# Shaping a nanobody against a Streptomyces hydrolase

A histidine sits among valines on the strands of our target, a polar ring in largely oily surroundings. The protein is an MBL fold metallo-hydrolase from Streptomyces, and our binder is a nanobody of 117 residues.

Here is the target: MTASAPGSLEYETFVSDGTPRAGEERLPNGDRLVSSPLTSTLIFGEEDAILVDPPFTREQTEQVGDWVERSGRRLTHIYSTHGHGDHWFGTAELVKRFHDVTVYATRGTIEVMHQQATDGREQMWDKRFPGLIPDSPVLAQPVPADGFQLERNLVQAVEVGHTDTDETSVLHVPSIGLVVAGDVAYNGVHQYILEGGNGGLQK

And here is the starting nanobody: QVQLQESGGGLVEAGGSLRLSCLGSGLTSGFPLMGWFRQAPGKEREFVASILSNSGITNYADSVKGRFTISRDNAKNTVYLQMSSLKPEDTAVYYCAGITDTGVNVWGQGTQVTVSS

In silico complex, binder last:
């Protein structure tokens, strides 16, 4: 293990490509319907890491897991900003792969996760992506209201959204001025443009 | 436009006190999180304090605990930083920051605080 500067946190993002949907429906130009690309964020220090918003298929999640492994850090937490399945179904594979991982979301997100893992699987996810999504989803536990730590750095969940974006949160890491908002990380000077149909950052 | 505007900076002697204010505008539902950062010459911007609007939970950097107090007046959409027992090491540009209800991070322009020995 090569030491980095003490107390320093960094982040990286990984974009998973969209997954073609089952069925014969097509876009006006004849292309298949494809799920939106998904951004996962890894926040890490010298030894430990937090993963934000895993993707949802086994294949996408394997690629994200490989990315986390290449970082050389121990994955201690997974956090989900949204309850829609494409921000957390992959967690099931990651907790098998990376032992002793704590899985957090807000209470409101967890309620949506439950609906997504039950009626949502039957009515939409498994119809659109048959055979691609892990069978046994792993729900989050409630994130502490006063936050949690990554290598002695505060990480805090901040609930956001209006009625049409209910149950969404962002992670704030004050020590580096980082805001992770759905598919994009912010470090004070950048503005995210949300792609696709699922996220609290869509207006 | 969503904006944050700091005020209250200035020159103060070591051991003295100063109160910074930050007025938020352009956001009807307010800011779920507001806080303060600072940047001394030649150093990286660092966290000072934050406050959550709903719970009122505060967080402070270790270097300011016990000396600084963050508070909020939700009716005025204003956050305050009461600074006491100031040290020359507290000299910096102080920035107000906030997270909007859509998750956007917004920064003020900064106010200079100078602590003379």
């Amino acid at each position: 293990m090569t030491a980095s500067a003490p107390g320093s946190l960094e982040y990286e993002t990984f974009v998973s490509d969209g997954t073609p949907r089952a069925g014969e429906e097509r876009l006006p130009n004849g292309d298949r319907l494809v799920s939106s690309p998904l951004t996962s964020t890894l926040i890490f220090g010298e030894e430990d890491a937090i993963l934000v918003d895993p993707p949802f298929t086994r294949e996408q999640t394997e690629q994200v897991g490989d990315w986390v492994e290449r970082s050389g850090r121990r994955l201690t937490h997974i956090y989900s900003t949204h309850g829609h399945g494409d921000h957390w179904f992959g967690t099931a594979e990651l907790v098998k792969r990376f032992h002793d991982v704590t899985v957090y979301a807000t209470r409101g997100t967890i309620e949506v996760m439950h609906q997504q893992a039950t009626d949502g699987r039957e009515q939409m996810w498994d119809k659109r992506f048959p055979g691609l999504i892990p069978d046994s989803p792993v729900l989050a536990q409630p994130v502490p209201a006063d936050g949690f730590q990554l290598e002695r750095n505060l990480v805090q969940a901040v609930e956001v959204g209006h009625t049409d974006t209910d149950e969404t949160s962002v992670l704030h890491v004050p020590s580096i001025g980082l805001v992770v908002a759905g598919d994009v990380a912010y470090n004070g000077v950048h503005q995210y443009i949300l792609e696709g149909g699922n996220g609290g950052l869509q207006k | 436009q969503v904006q944050l505007q700091e005020s209250g900076g200035g020159l103060v002697e070591a051991g003295g006190s100063l109160r910074l204010s930050c007025l938020g505008s352009g956001l009807t539902s307010g800011f779920p999180l507001m806080g303060w950062f600072r940047q001394a010459p030649g150093k990286e911007r660092e966290f000072v304090a934050s406050i959550l609007s709903n719970s009122g939970i505060t967080n402070y950097a270790d270097s300011v605990k016990g000396r600084f107090t963050i508070s909020r007046d939700n009716a005025k959409n204003t956050v305050y930083l009461q600074m006491s027992s100031l040290k020359p090491e507290d000299t910096a540009v102080y920035y107000c920051a906030g997270i909007t209800d859509t998750g956007v991070n917004v920064w003020g322009q900064g106010t200079q605080v100078t602590v003379s020995s």

Every structure is modelled, and every verdict on binding comes from a prediction, not an experiment. Numbering runs sequentially along each chain, without an antibody scheme. Mutations are always in the nanobody, and each candidate is compared with the template, the best design so far.

## 1. S29F + L33E + D101H

In CDR1, S29 has no steady contact, while L33 rests on target V158 and H172. In CDR3, D101 forms a backbone hydrogen bond with target G161. The candidate comes out far behind in the prediction, with no reliable pose. Burying a charge against valine is a plausible cause, though any of the three mutations could contribute.

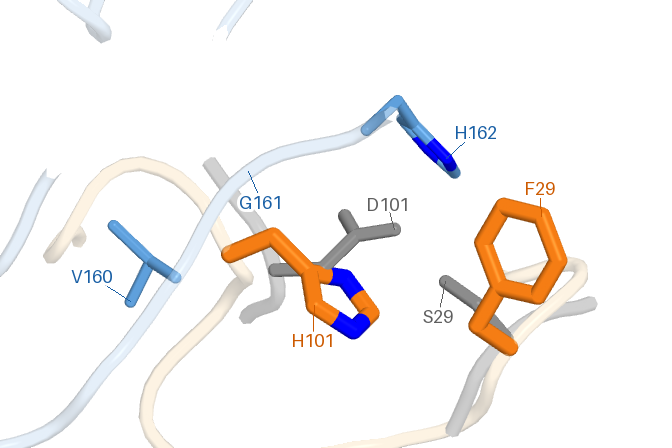
D101H and S29F are laid onto the template's pose near target V160, G161 and H162, with old side chains gray, new ones orange and target residues blue. The close-ups each come from a single predicted structure, whose polar contacts are dashed; the text counts only contacts that most of the models share.

## 2. L33H + T102N

L33 again gives up its place against target V158 and H172, and CDR3's T102 lies against target K203. Predicted binding is much weaker, and the model cannot settle on a placement. Both replacements are more polar, so lost hydrophobic contact may be responsible.

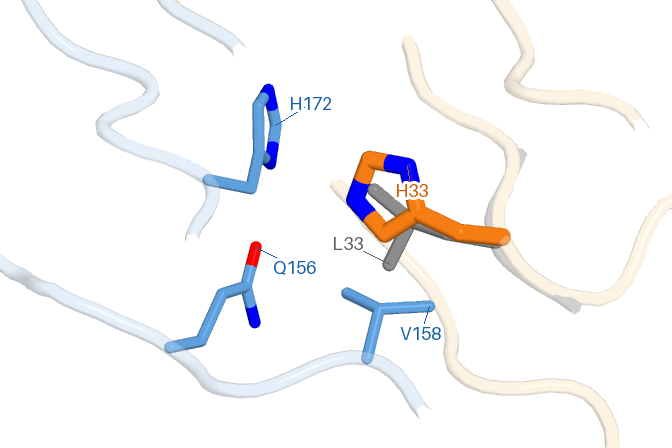
L33H is overlaid on the template's pose beside target Q156, V158 and H172.

## 3. N59A + N105G

N59, in CDR2, touches target L154, and N105, in CDR3, touches target V179. This pair is predicted to improve binding, and it becomes the template. The pose shifts, with A59 grazing target L154 and Q156 and G105 making no steady contact. Perhaps removing polar amides from beside oily residues lets the nanobody settle better.

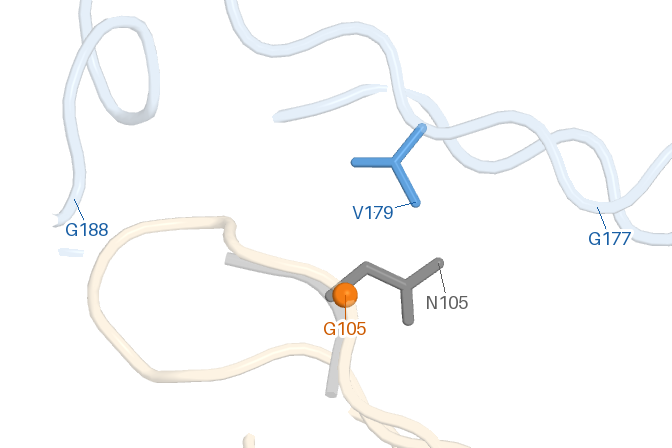
N105G is shown with target G177, V179 and G188.

## 4. L33F + N54A

L33 covers target V158 and H172, while CDR2's N54 only brushes target E159. We get a candidate expected to be a much weaker binder, without a trustworthy pose. Phenylalanine keeps the hydrophobic character, so its bulk may be the trouble, although N54A could also matter.

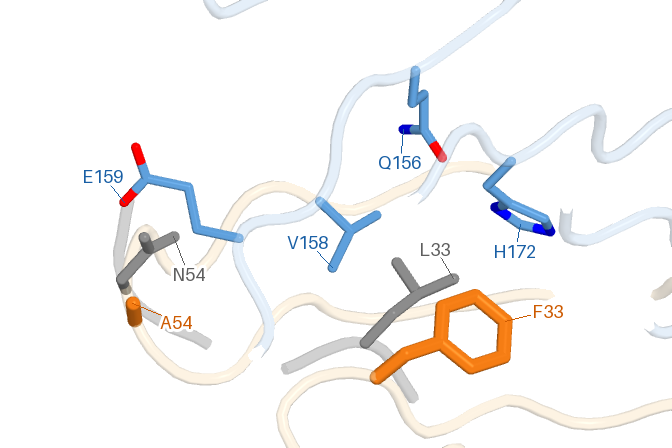
L33F and N54A appear with target Q156, V158, E159 and H172.

## 5. P32L + I57F

CDR1's P32 lightly meets target V158, E159 and V160, and CDR2's I57 leans on target A145 and D146. The mutations are predicted to impair binding severely. No dependable pose emerges, so we can only guess that proline holds the loop in shape or that the new ring is too large.

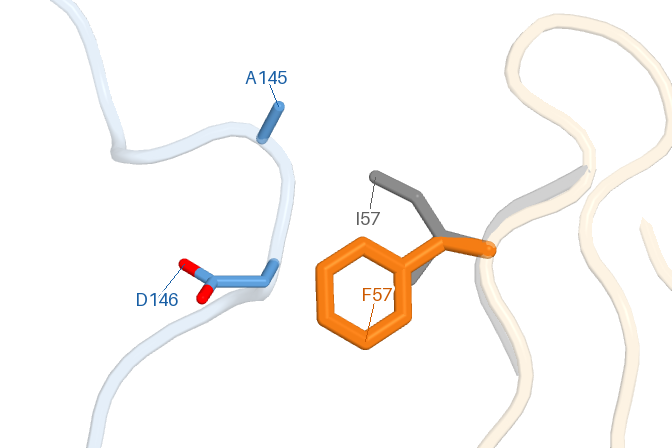
I57F is laid onto the template's pose near target A145 and D146.

## 6. L52I + D101S

L52, in CDR2, sits against target V158, and D101 bonds to target G161 through its backbone. The candidate is predicted to bind more tightly, so we carry both mutations forward.

I52 reaches target Q156 as well as V158, and S101 keeps the backbone bond, which needs no particular side chain. As the pose shifts, F37 and I99 pick up target Y192 and A59 meets target P174, while I57 leaves target A145 and I99 leaves target H172. Isoleucine's branching may fit the strand better, or shedding a charge may help.

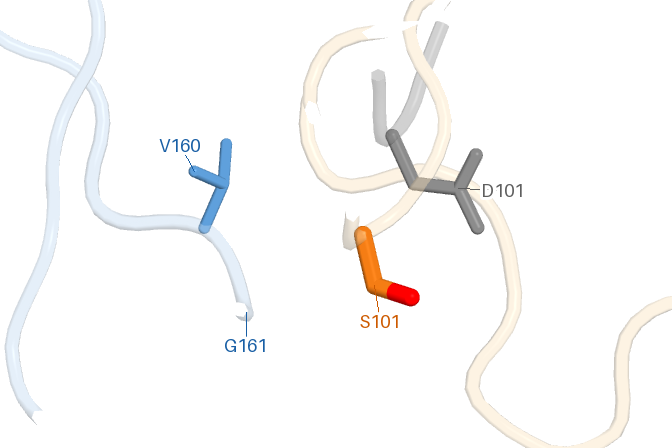
D101S is shown beside target V160 and G161.

## 7. L33V + G98A

L33 now spans target V158, H172 and Y192, and CDR3's G98 just reaches that tyrosine. Predicted binding is far weaker. V33 retains only target V158, and A98 has no steady partner. In the shifted pose, I99 regains target H172, but P32 loses target V160 and A59 loses target P174. Valine seems too short to bridge the patch, though we cannot clear G98A.

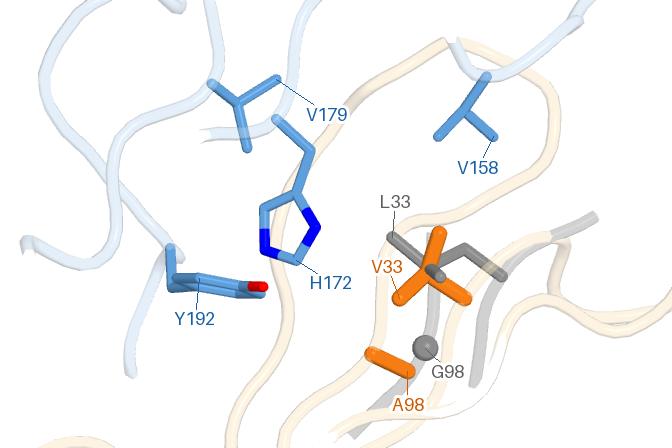
L33V and G98A appear with target V158, H172, V179 and Y192.

## 8. G35L + A59N + G103A

CDR1's G35 has no steady contact, A59 rests on target P174, and CDR3's G103 skims target A181 and H190. This one comes out ahead in the prediction and is our new template.

L35 lightly touches target H172 and V179, and A103 grazes target V160, V170, A181 and V184. The restored N59 keeps target P174 and hydrogen-bonds to target Q156. With the pose shifted, S50 contacts and hydrogen-bonds to target H172, and F47 meets target G177, while F37 and I99 release target Y192. Filled gaps and new hydrogen bonds probably share the credit. Notice that the same asparagine finds different partners in a different pose.

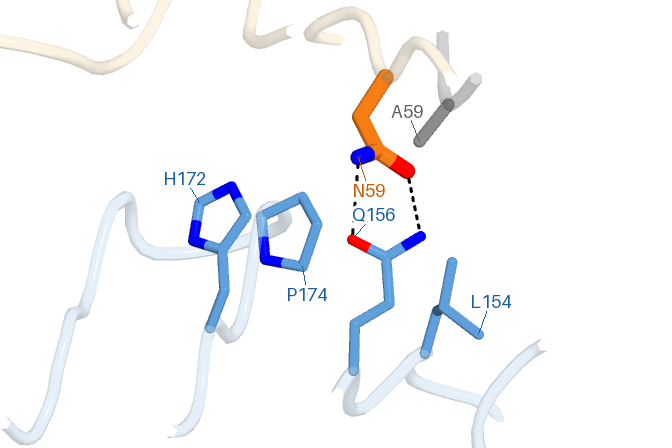
A59N is shown with target L154, Q156, H172 and P174.

## 9. N59D + I99L

N59 holds target Q156 and P174, and CDR3's I99 sits on target V179. The changes look modest, yet the candidate is predicted to bind far more weakly. D59 contacts target L154 instead. L99 adds target V170 and L35 closes on target H172, but the shifted pose costs S50 its hold on that histidine and F47 its contact with target G177. A charge beside leucine, or altered branching at 99, may disturb the fit.

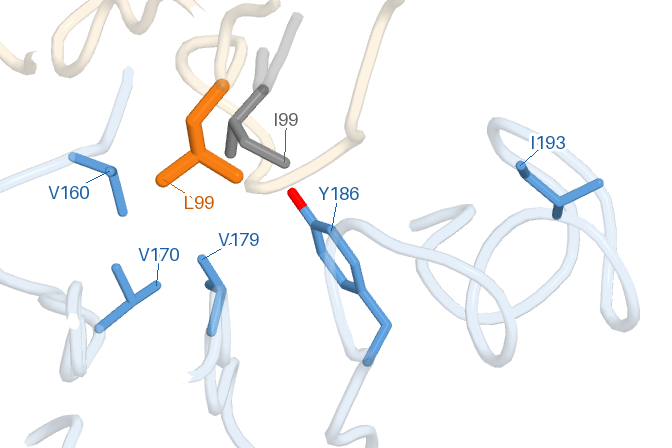
I99L appears with target V160, V170, V179, Y186 and I193.

## 10. N59S + A103F

Again we change N59, partner to target Q156 and P174, now along with A103, which skims the patch around target V170. The result falls far behind in the prediction. S59 preserves both contacts, hydrogen bond included. F103 presses on target H82, V160, T168, V170 and A181, and its backbone bonds to target Y186. However, the pose moves and F47 loses target G177, so the ring may gain its contacts at the expense of the overall fit.

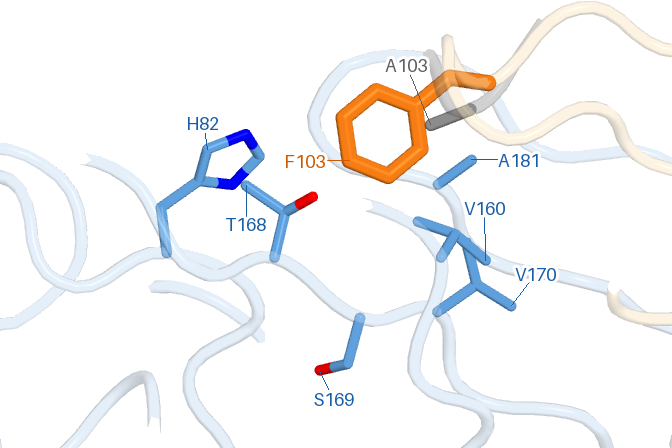
A103F is shown with target H82, V160, T168, S169, V170 and A181.

## 11. L35M + V106P

L35 brushes target H172 and V179, while CDR3's V106 has no steady partner. Predicted binding is weaker. M35 lies firmly against both residues and target Y186, and P106 remains unengaged. The pose shifts, bringing F37 to target N187 and V104 to target V184, but separating L33 from target V158. That loss may outweigh the gains, or proline may strain the loop.

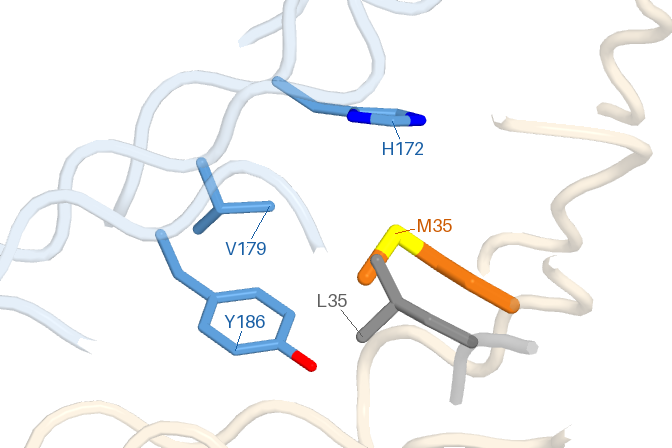
L35M appears with target H172, V179 and Y186.

## 12. L35V + T102I

Here L35, lightly touching target H172 and V179, changes together with T102, which now lacks a steady contact. The candidate is expected to be a far weaker binder. In a shifted pose, V35 grazes only the histidine and I102 finds no partner. Shorter reach may matter, but these small contact changes hardly explain so large a drop.

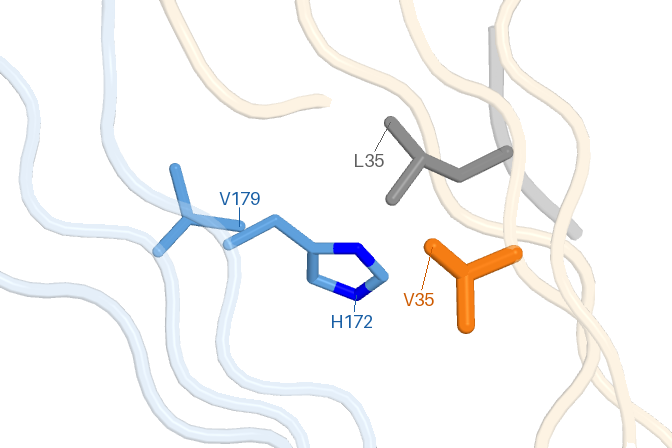
L35V is shown beside target H172 and V179.

## 13. S50G + S101F

CDR2's S50 touches and hydrogen-bonds to target H172, and S101 now only skims target V160 and G161. This combination is predicted to impair binding greatly. G50 makes no steady contact, although F101 settles on target V160 and L35 draws closer to target H172. The added packing probably cannot replace the serine's bond to the histidine.

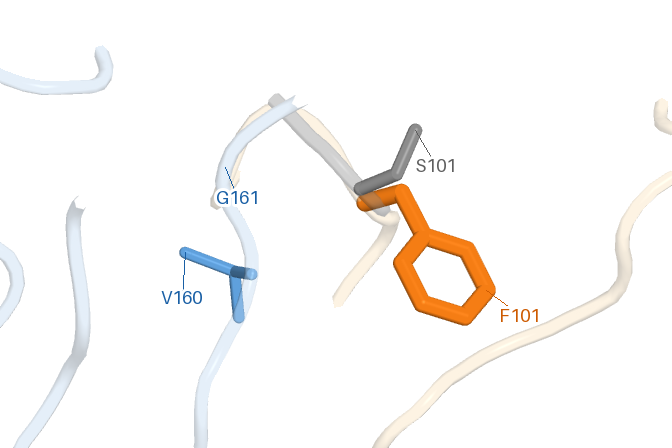
S101F appears with target V160 and G161.

## 14. L35S + S101R

Both original contacts are light: L35 with target H172 and V179, and S101 with target V160 and G161. The candidate comes out behind in the prediction. S35 grazes only the histidine, R101 adds a glancing touch on target H162, and A103 gains target V184. S50, though unchanged, loses its bond and contact with target H172, suggesting that leucine at 35 may support that arrangement.

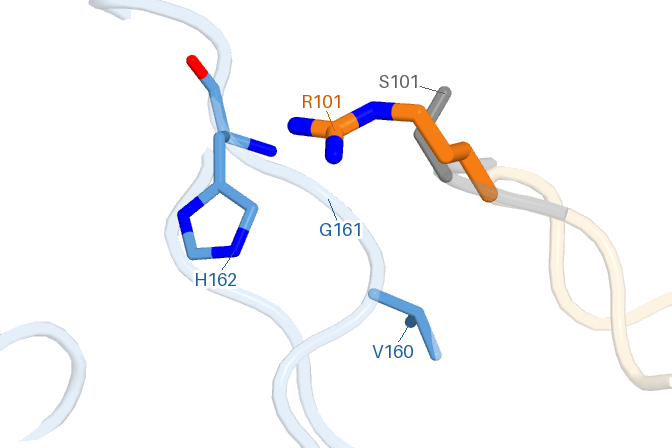
S101R is shown with target V160, G161 and H162.

## 15. L35F + T100F

L35 sits at the edge of target H172 and V179, and CDR3's T100 just reaches target V160. Predicted binding is much weaker. F35 contacts both of leucine's partners more fully, and F100 still only grazes the valine. The contacts do not explain this outcome, though two large rings may be hard to accommodate.

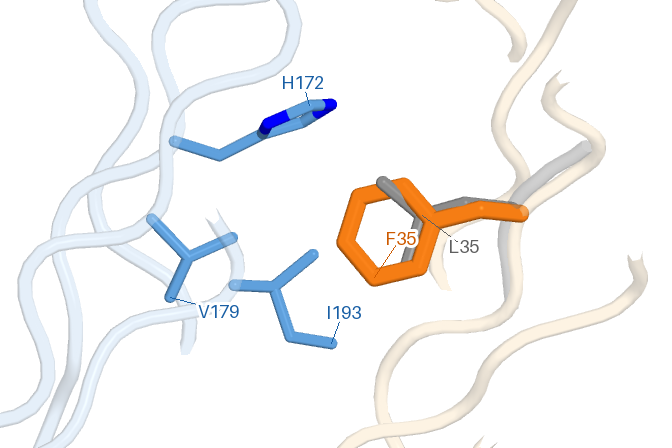
L35F appears with target H172, V179 and I193.

## 16. S50P + A103R

S50 supplies the hydrogen bond to target H172, and A103 lies lightly on target V160, V170, A181 and V184. This candidate is predicted to bind much more weakly. It adopts a different pose, with P50 on target V160 and R103 brushing target T39, Q191, Y192 and I193. Proline has no hydroxyl to offer, and a long, charged arginine probably suits the oily patch poorly.

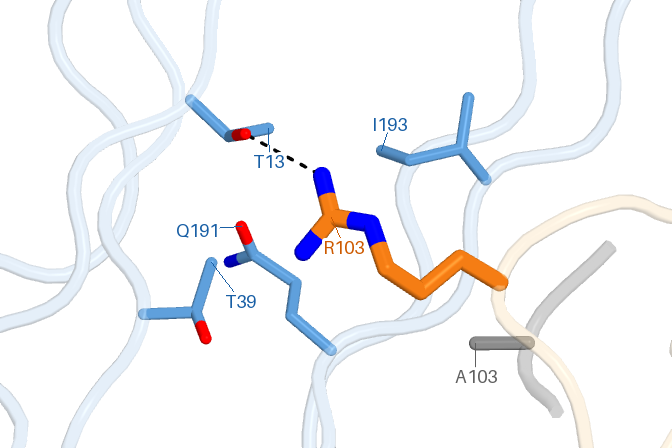
A103R is shown with target T13, T39, Q191 and I193, with the template laid onto the new pose.

## 17. P32I + I52L + G105L

P32 rests on target V160, I52 rests on target V158, and G105 skims target Q202. The trio lands far behind in the prediction, with no credible pose. Leucine at 52 was compatible with the starting pose, so suspicion leans toward replacing proline and glycine, both of which can shape loops.

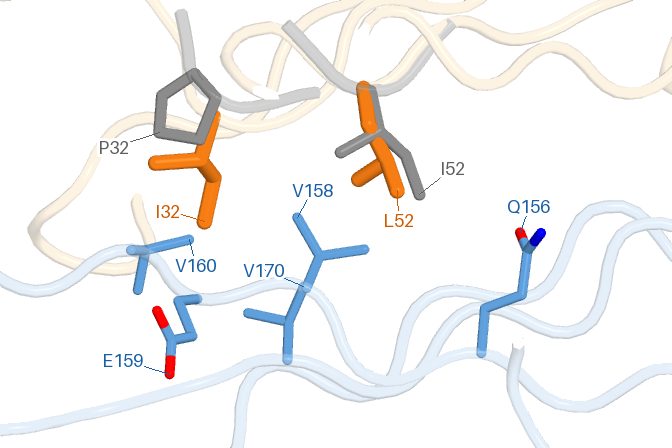
P32I and I52L are overlaid on the template's pose near target Q156, V158, E159, V160 and V170.

## What this target wants

Candidate 8 is our best design, expected to be a much stronger binder than the start, with a confidently modelled interface. Its net changes are G35L + L52I + D101S + G103A + N105G.

Its sequence is: QVQLQESGGGLVEAGGSLRLSCLGSGLTSGFPLMLWFRQAPGKEREFVASIISNSGITNYADSVKGRFTISRDNAKNTVYLQMSSLKPEDTAVYYCAGITSTAVGVWGQGTQVTVSS

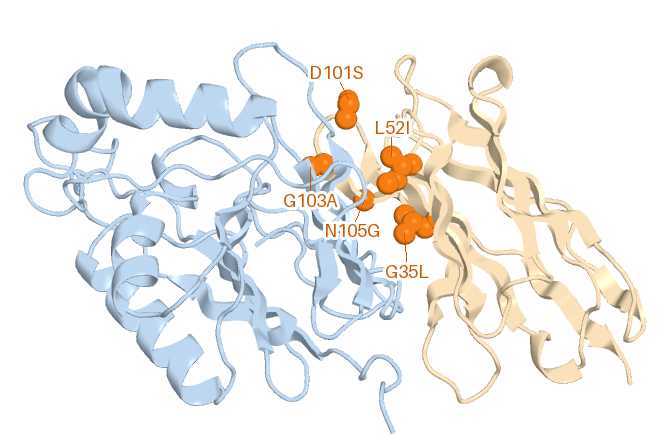
The final complex shows the target in pale blue and the nanobody in pale orange, with side chains that differ from the start as orange spheres.

Since mutations always came in groups, each preference is an inference. The predictions favor medium-sized hydrophobic side chains over the target's strands: L33 on target V158 and H172, I52 on target V158, and I99 on target V179, with L35 fitting lightly alongside. P32 covers the neighboring target V160. The framework contributes too, with F47 on target H172, P174 and G177, F37 on target G177, and R45 on target G196.

Within that packing, the predictions favor two neutral hydrogen-bonding residues, S50 for target H172 and N59 for target Q156, and small side chains at binder positions 101, 103 and 105. They argue against replacing L33, P32 or S50, bringing charges near the oily patches, and adding aromatic bulk simply to gain contacts. On this surface, the favored design surrounds the histidine with modest hydrophobic side chains and offers it a hydrogen bond.